# Side-chain swaps in an antibody against a B box-type domain

The target is a B box-type domain-containing protein from Thermodesulfobacteriales.

Target sequence (residues cited without a prefix): MPNLKRAKKYASGRCEFCGEERPLVWRCRRCGFTVCQVCLSRDQKYFSCNAITWVCPNCLNWETL

Starting antibody Fv (heavy chain H: and light chain L:, each numbered sequentially): VH: EVQLLESGGGLVQPGGSLRLSCAASGFTVGEANMNWVRQAPGKGLEWVSSIEADEGDTYYADSLKGRFTISRDNSKNTLYLQMNSLRAEDTAVYYCARIDSSAFDIWGQGTLVTVSS VL: QSVLTQPPSASGTPGQRVTISCTGTSSNIGAGVSVSWYQQLPGTAPKLLIYGNNYRHSGVPNRFSGSKSGTSASLAISGLRSEDFADYYCGTYDRSLDGRVFGGGTRLEIK

The two are predicted to dock like this:
């Protein structure tokens, strides 16, 4: 099994922003919002996304990439 | 198959204490945002508490602060709700629920807590 | 008082369409926070219908649909069936409360 702490940032799932099933989505720890890499790349301003962090649009929690 | 099974409900006097358990199967409780949601007889749903995945930061509804404690035991894959200083208005069915994609995607069957004098 | 406002009841006839509204505030739906919908059949636990405003949960028929505009969200149920008799709840996250909130529920009756 992969290391659970490292796998906790992301896993397969559905992107809540675009609705697509993806092999990798990022999850907000606080509210469970999910977003794929495609959406983060296309809407960087919306997610306040840079090379290191993104911000959950639901609860405003900061997440690392 | 993903399942949640609550237990520990029952009849308790005002001022008493009770610990609810929620056994999870099909996923690891420590990797999920886990919650308690309650429903008083004939009433609507009310969020009680959550524990975040991983680091396990906890959050509580304002009306319940100081009386209830959410916790988990990852070795038993079990979520808990310690309820102290119980009042009549705490009478409800208590559901264990998981959040994914900003929504409660898995619910247990609920366990009834009755607080009566 | 629930944070999200729903009508306490709704009704429709078999085959018709009904909508159930959910009105929030600027600290939740009005702030752009996503909405979910739950069905609770009599005597059972709630189950997820809609997440992310308009995505159906696995196994939910496509006659259930969700939408959001401004401070409000709506659940639409088309092709009403007798099995749709249930309570329906909207839910979201509230930034001011740092917690989850639900509507008061809507009892849907099929006439």
């Amino acid at each position: 099994m992969p290391n659970l702490k490292r796998a906790k940032k992301y896993a397969s799932g559905r992107c809540e922003f675009c609705g697509e099933e993806r092999p990798l989505v990022w999850r907000c720890r606080r509210c469970g919002f999910t977003v794929c890499q495609v959406c983060l790349s296309r809407d960087q301003k919306y997610f306040s996304c840079n090379a290191i962090t993104w911000v959950c649009p639901n609860c405003l929690n900061w997440e690392t990439l | 198959e993903v399942q949640l099974l609550e237990s520990g409900g029952g009849l308790v006097q005002p001022g008493g204490s009770l610990r609810l358990s929620c056994a999870a199967s099909g996923f690891t409780v420590g990797e999920a945002n886990m919650n308690w949601v309650r429903q008083a007889p004939g009433k609507g749903l009310e969020w009680v508490s959550s524990i975040e995945a991983d680091e396990g930061d906890t959050y509580y509804a304002d009306s319940l602060k100081g009386r209830f404690t959410i916790s988990r035991d990852n070795s038993k894959n079990t979520l808990y709700l310690q309820m102290n200083s119980l009042r009549a208005e705490d009478t409800a069915v208590y559901y264990c629920a998981r959040i994914d994609s900003s929504a409660f995607d898995i619910w247990g069957q609920g366990t009834l807590v009755t607080v009566s004098s | 008082q629930s944070v999200l406002t729903q009508p306490p009841s709704a009704s429709g006839t078999p085959g018709q369409r009904v909508t159930i509204s959910c009105t929030g505030t600027s600290s939740n739906i009005g702030a752009g926070v996503s909405v979910s919908w739950y069905q609770q059949l009599p005597g059972t636990a709630p189950k997820l219908l809609i997440y992310g405003n308009n995505y159906r949960h696995s196994g939910v028929p496509n006659r259930f649909s969700g939408s959001k505009s401004g401070t409000s969200a709506s659940l639409a149920i088309s092709g009403l069936r007798s099995e749709d008799f249930a309570d329906y709840y909207c839910g979201t996250y509230d930034r001011s409360l740092d917690g989850r909130v639900f509507g008061g529920g809507t009892r849907l009756e099929i006439k």

All structures and binding outcomes here are predictions, with no experimental measurements behind them.

## Trial 1: L:V33Q

L:V33Q, in CDR-L1, is predicted to weaken binding greatly. Valine rests against N58, whereas with glutamine the model cannot place the antibody reliably. The longer, polar side chain may fit poorly here. The starting design stays.

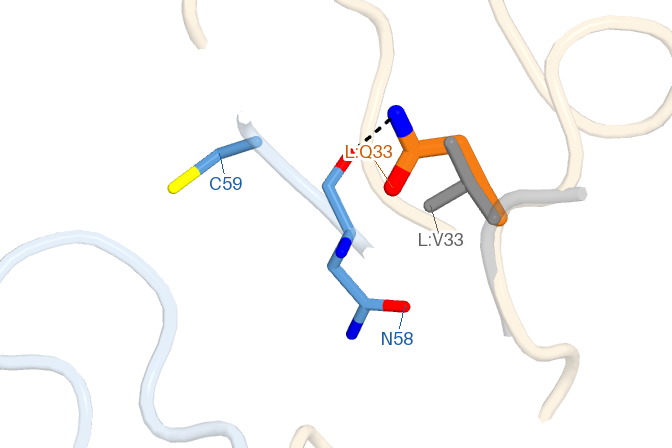
L:V33Q near N58 and C59, with the old side chain gray, the new one orange and target residues blue. Here and below, any dashes link polar atoms that lie close in one sampled model; the description keeps to bonds found in a majority of the models.

## Trial 2: H:N33L

H:N33L, in CDR-H1, is expected to enhance affinity. Asparagine's hydrogen bonds to the R29 and R30 backbone give way to leucine packing against C31, suggesting that this spot suits a nonpolar group. L:D98 also gains a salt bridge to R30, while H:E55 loses one to R29. This becomes the best design so far.

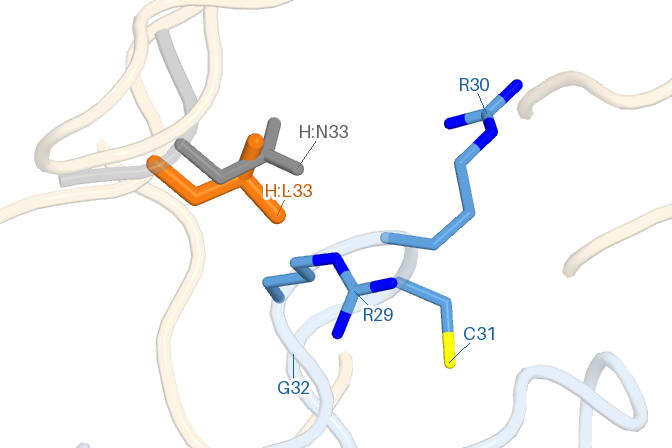
H:N33L beside R29, R30, C31 and G32.

## Trial 3: L:Y93I

L:Y93I, in CDR-L3, is predicted to be tolerated, without benefit. Tyrosine touches C31 and C59, while isoleucine reaches only C31, which apparently suffices. Tyrosine is retained.

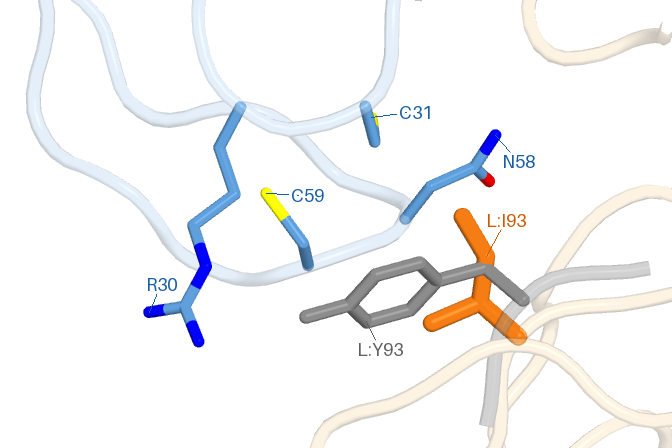
L:Y93I with R30, C31, N58 and C59.

## Trial 4: L:Y51K and L:R95G

With L:Y51K and L:R95G, the antibody is far less likely to bind, by the model. The framework tyrosine lies against R14 and E16, and the CDR-L3 arginine touches L60 and hydrogen-bonds to the P57 and N58 backbone. Replacing both leaves no dependable binding pose, and their effects cannot be separated. Neither swap is kept.

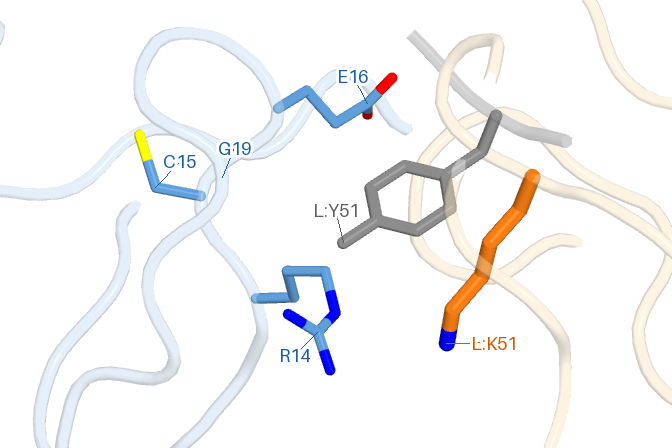
L:Y51K near R14, C15, E16 and G19.

## Trial 5: H:S101Y and L:V33H

The modelled interface deteriorates sharply with H:S101Y and L:V33H. The CDR-H3 tyrosine spreads over G13, R14, E16 and T34, and histidine trades valine's packing for a hydrogen bond to the N58 backbone. However, L:S34 loses hydrogen bonds to E16 and N58, and H:S102 loses its backbone bond to E16. The added bulk may disturb this polar network. Both swaps are dropped.

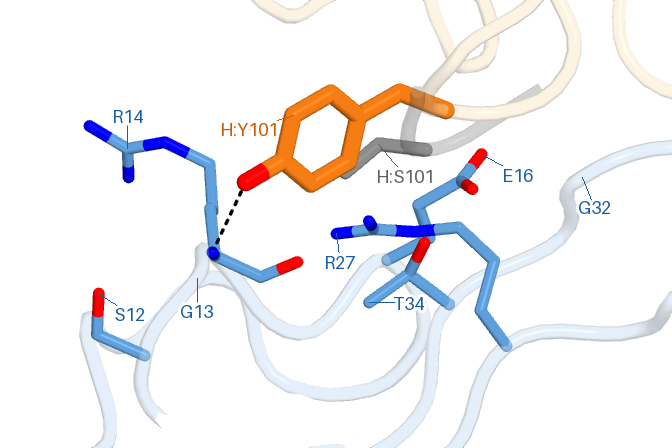
H:S101Y among S12, G13, R14, E16, R27, G32 and T34.

## Trial 6: H:S101E

H:S101E leaves predicted affinity about level. Glutamate preserves serine's hydrogen bonds to the R14 and G32 backbone, and packs against T34 instead of bonding to it. The G32 bond joins two main chains, so it needs no particular side chain. Serine stays.

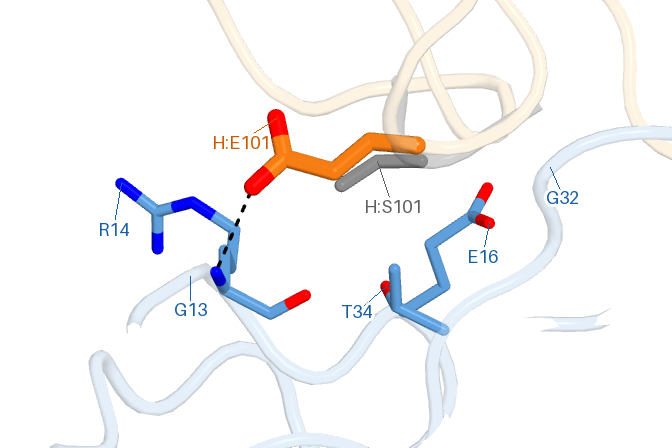
H:S101E with G13, R14, E16, G32 and T34.

## Trial 7: H:D105L and L:G99S

Together, H:D105L and L:G99S make little difference to predicted binding. Neither position, in CDR-H3 and CDR-L3 respectively, touches the target consistently before or after, which may explain the indifference. The pair is not carried forward.

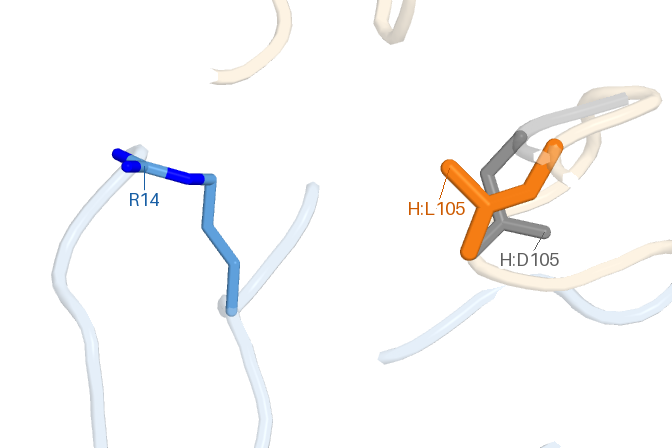
H:D105L and target residue R14.

## Trial 8: L:V33L

L:V33L is expected to reduce affinity severely. Leucine still meets N58, but neighbouring L:S34 loses its hydrogen bonds to that residue. Since glutamine also fares badly, valine's compact, branched shape probably matters more than hydrophobicity alone. Valine remains.

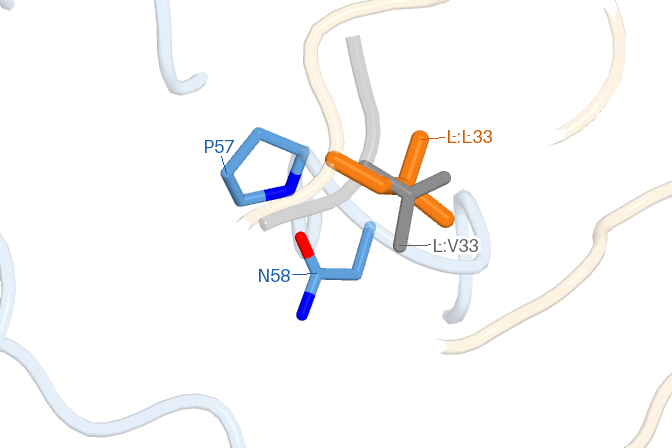
L:V33L beside P57 and N58.

## Trial 9: L:N53S

L:N53S, in CDR-L2, is predicted to be advantageous. Neither asparagine nor serine makes lasting contact with the target, so the contacts do not explain the gain. The swap joins H:N33L in the best design so far.

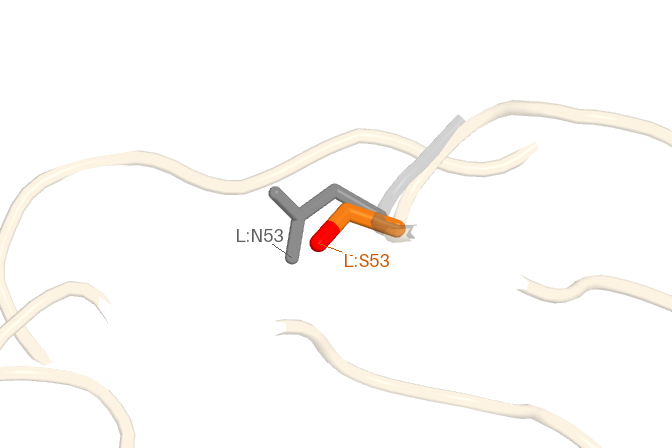
L:N53S, with no target residue close enough to draw.

## Trial 10: L:S34D

Predicted binding hardly moves with L:S34D, in CDR-L1. Serine's side-chain hydrogen bonds to E16 and N58 disappear, and aspartate brings a negative charge close to E16. The surviving backbone bond to N58 and new packing against E16 may compensate. Serine is retained.

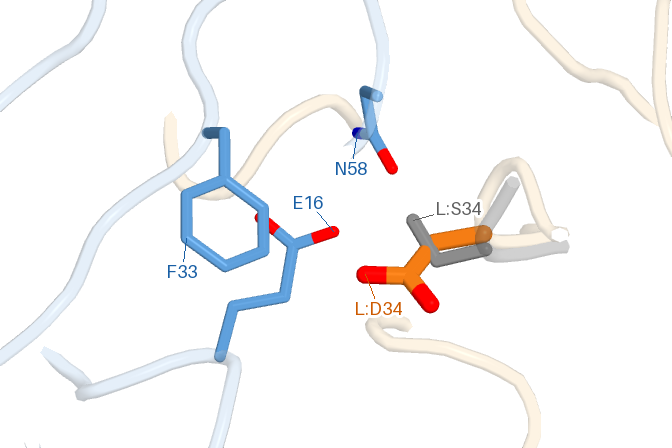
L:S34D near E16, F33 and N58.

## Trial 11: L:G32L and L:G52N

Combining L:G32L and L:G52N is predicted to be highly damaging. In CDR-L1, leucine only grazes N58, as glycine does. In CDR-L2, asparagine turns a faint contact with E16 into packing and a hydrogen bond to its backbone. Meanwhile, H:S101 loses bonds to R14 and T34, and H:S102 its backbone bond to E16. These losses may outweigh the gain, though neither swap can be singled out. Both glycines stay.

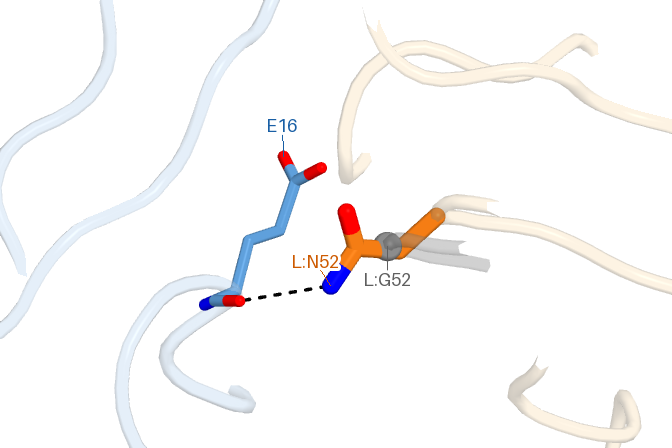
L:G52N next to E16.

## Trial 12: L:G52F

L:G52F is predicted to weaken binding. Where glycine scarcely reaches E16, phenylalanine presses against E16 and F17, yet the same CDR-H3 hydrogen bonds vanish as in the previous trial. A side chain here seems to interfere with that loop's seating. The swap is discarded.

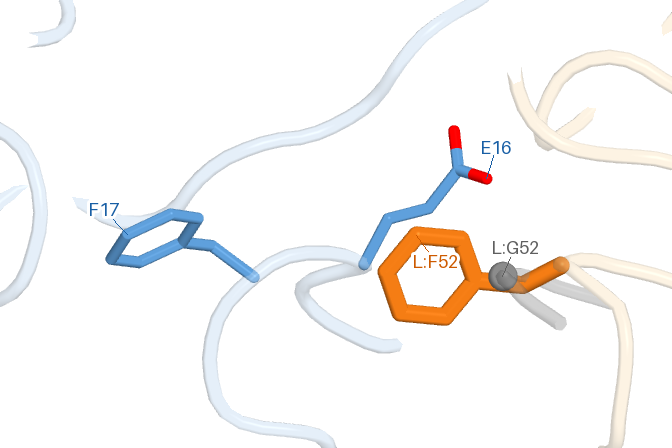
L:G52F beside E16 and F17.

## Trial 13: H:S101Y

H:S101Y alone makes the antibody less likely to bind, by the model. Tyrosine adds packing on R14, E16 and T34 and a hydrogen bond to R27, and salt bridges form elsewhere. As in trial 5, though, E16 loses its bonds to L:S34 and the H:S102 backbone, and here also its contact with L:Y51. The ring probably crowds E16 away from its partners. Serine stays.

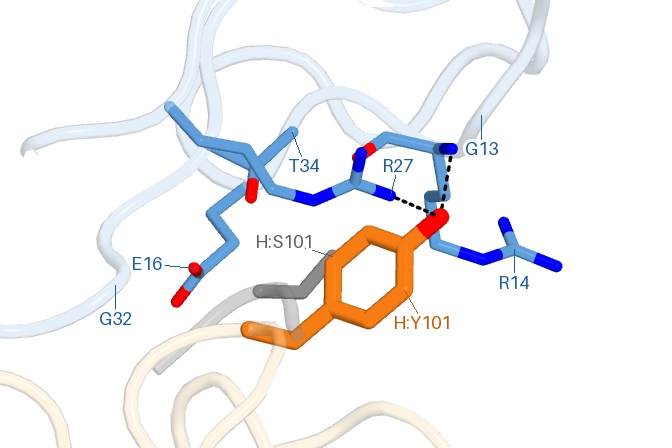
H:S101Y with G13, R14, E16, R27, G32 and T34.

## Trial 14: L:H57N and L:Y93W

The modelled interface improves with L:H57N and L:Y93W. In CDR-L2, asparagine hydrogen-bonds to R14, where histidine has no regular partner. Tryptophan's broader ring keeps tyrosine's contacts with C31 and C59 and extends to R30. Either swap or both could supply the gain, which comes despite L:R100 now lying near the similarly charged R30. Both enter the best design so far.

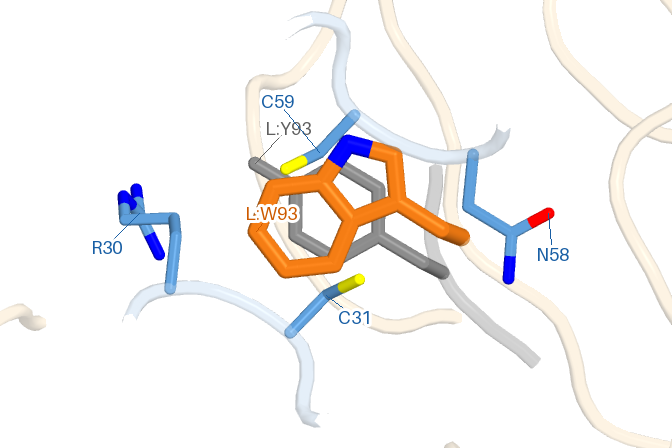
L:Y93W with R30, C31, N58 and C59.

## Trial 15: H:S102D

A large drop in affinity is expected from H:S102D, in CDR-H3. Serine hydrogen-bonds to E16, N58 and the backbone of G32 and F33. Aspartate keeps the G32 and N58 links and touches C31, but loses those to E16 and F33. Its carboxylate cannot donate a hydrogen bond as the hydroxyl does, and probably repels E16. The swap is rejected.

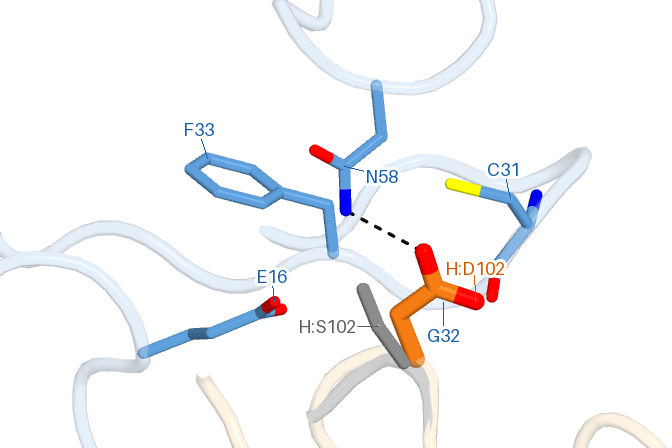
H:S102D among E16, C31, G32, F33 and N58.

## Trial 16: L:Y51R

L:Y51R is predicted to be damaging. Tyrosine packs against R14 and E16, whereas arginine merely brushes R14. L:N57 also loses its bond to R14, and L:Y55 its contacts with F17 and the C18 backbone. A flexible, positive side chain seems a poor substitute for a flat ring beside R14. Tyrosine remains.

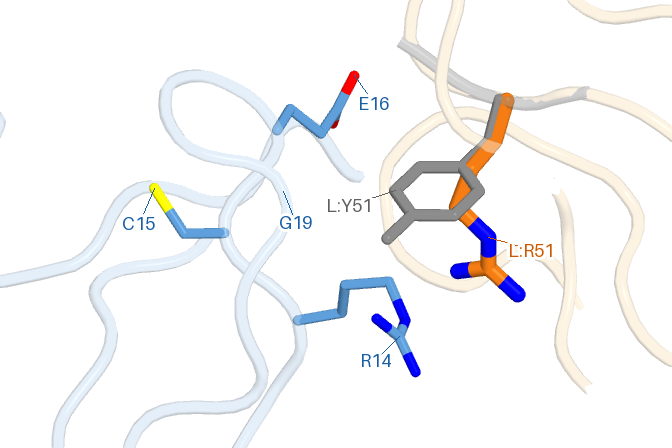
L:Y51R near R14, C15, E16 and G19.

## Trial 17: H:S101T

H:S101T is predicted to be tolerated, with no clear gain. Threonine keeps the main-chain bond to G32 and exchanges serine's bond to the R14 backbone for packing on R14 and E16 and a backbone bond to T34. The exchange appears even, and the swap is not adopted.

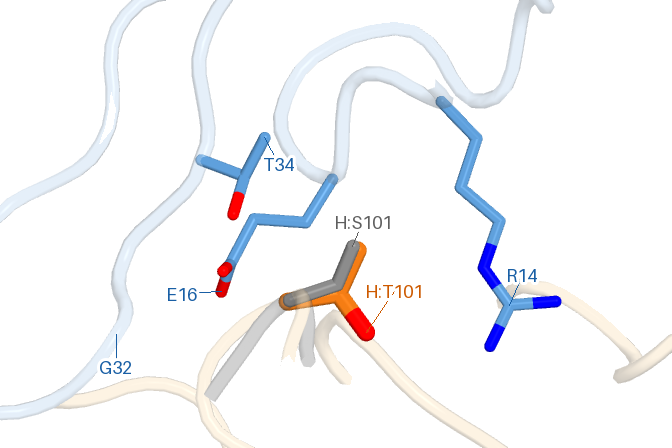
H:S101T beside R14, E16, G32 and T34.

## The resulting design

The best design overall comes from trial 14 and carries H:N33L, L:N53S, L:H57N and L:Y93W. Its interface is modelled with confidence, and by the model it is far more likely to bind than the starting antibody.

Final sequence: VH: EVQLLESGGGLVQPGGSLRLSCAASGFTVGEALMNWVRQAPGKGLEWVSSIEADEGDTYYADSLKGRFTISRDNSKNTLYLQMNSLRAEDTAVYYCARIDSSAFDIWGQGTLVTVSS VL: QSVLTQPPSASGTPGQRVTISCTGTSSNIGAGVSVSWYQQLPGTAPKLLIYGSNYRNSGVPNRFSGSKSGTSASLAISGLRSEDFADYYCGTWDRSLDGRVFGGGTRLEIK

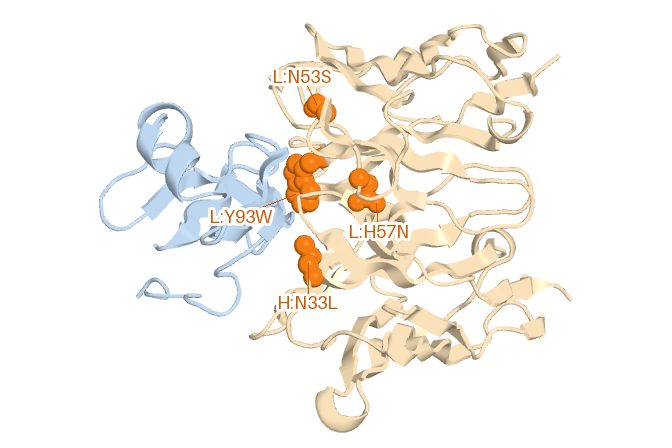
The final complex, with the target pale blue, the binder pale orange and side chains that differ from the start as orange spheres.

## What this target wants from a binder

The predictions favor a closely fitted polar network around E16, G32 and N58. Serine at H:102 is central, supported by L:S34, although the latter tolerates aspartate. H:101 bonds to G32 through its main chain and accepts serine, threonine or glutamate. Compact valine suits L:33, and glycine suits L:52.

Around this network, the predictions favor nonpolar cover for C31, from leucine at H:33 and a hydrophobic residue at L:93, and an aromatic ring at L:51 against R14 and E16. Tryptophan at L:93 and asparagine at L:57 are supported only as a pair, and the advantage of serine at L:53 remains unexplained. The final model also uses L:Y55 along E16 to G19, L:R95 at P57, N58 and L60, and salt bridges from H:D100 to R27 and L:D98 to R30, though none is tested alone.

The predictions argue against aspartate at H:102, positive charge at L:51, larger side chains at L:33 or L:52, and tyrosine at H:101. Extra contacts tend to be a poor trade when they cost the hydrogen bonds around E16 and N58.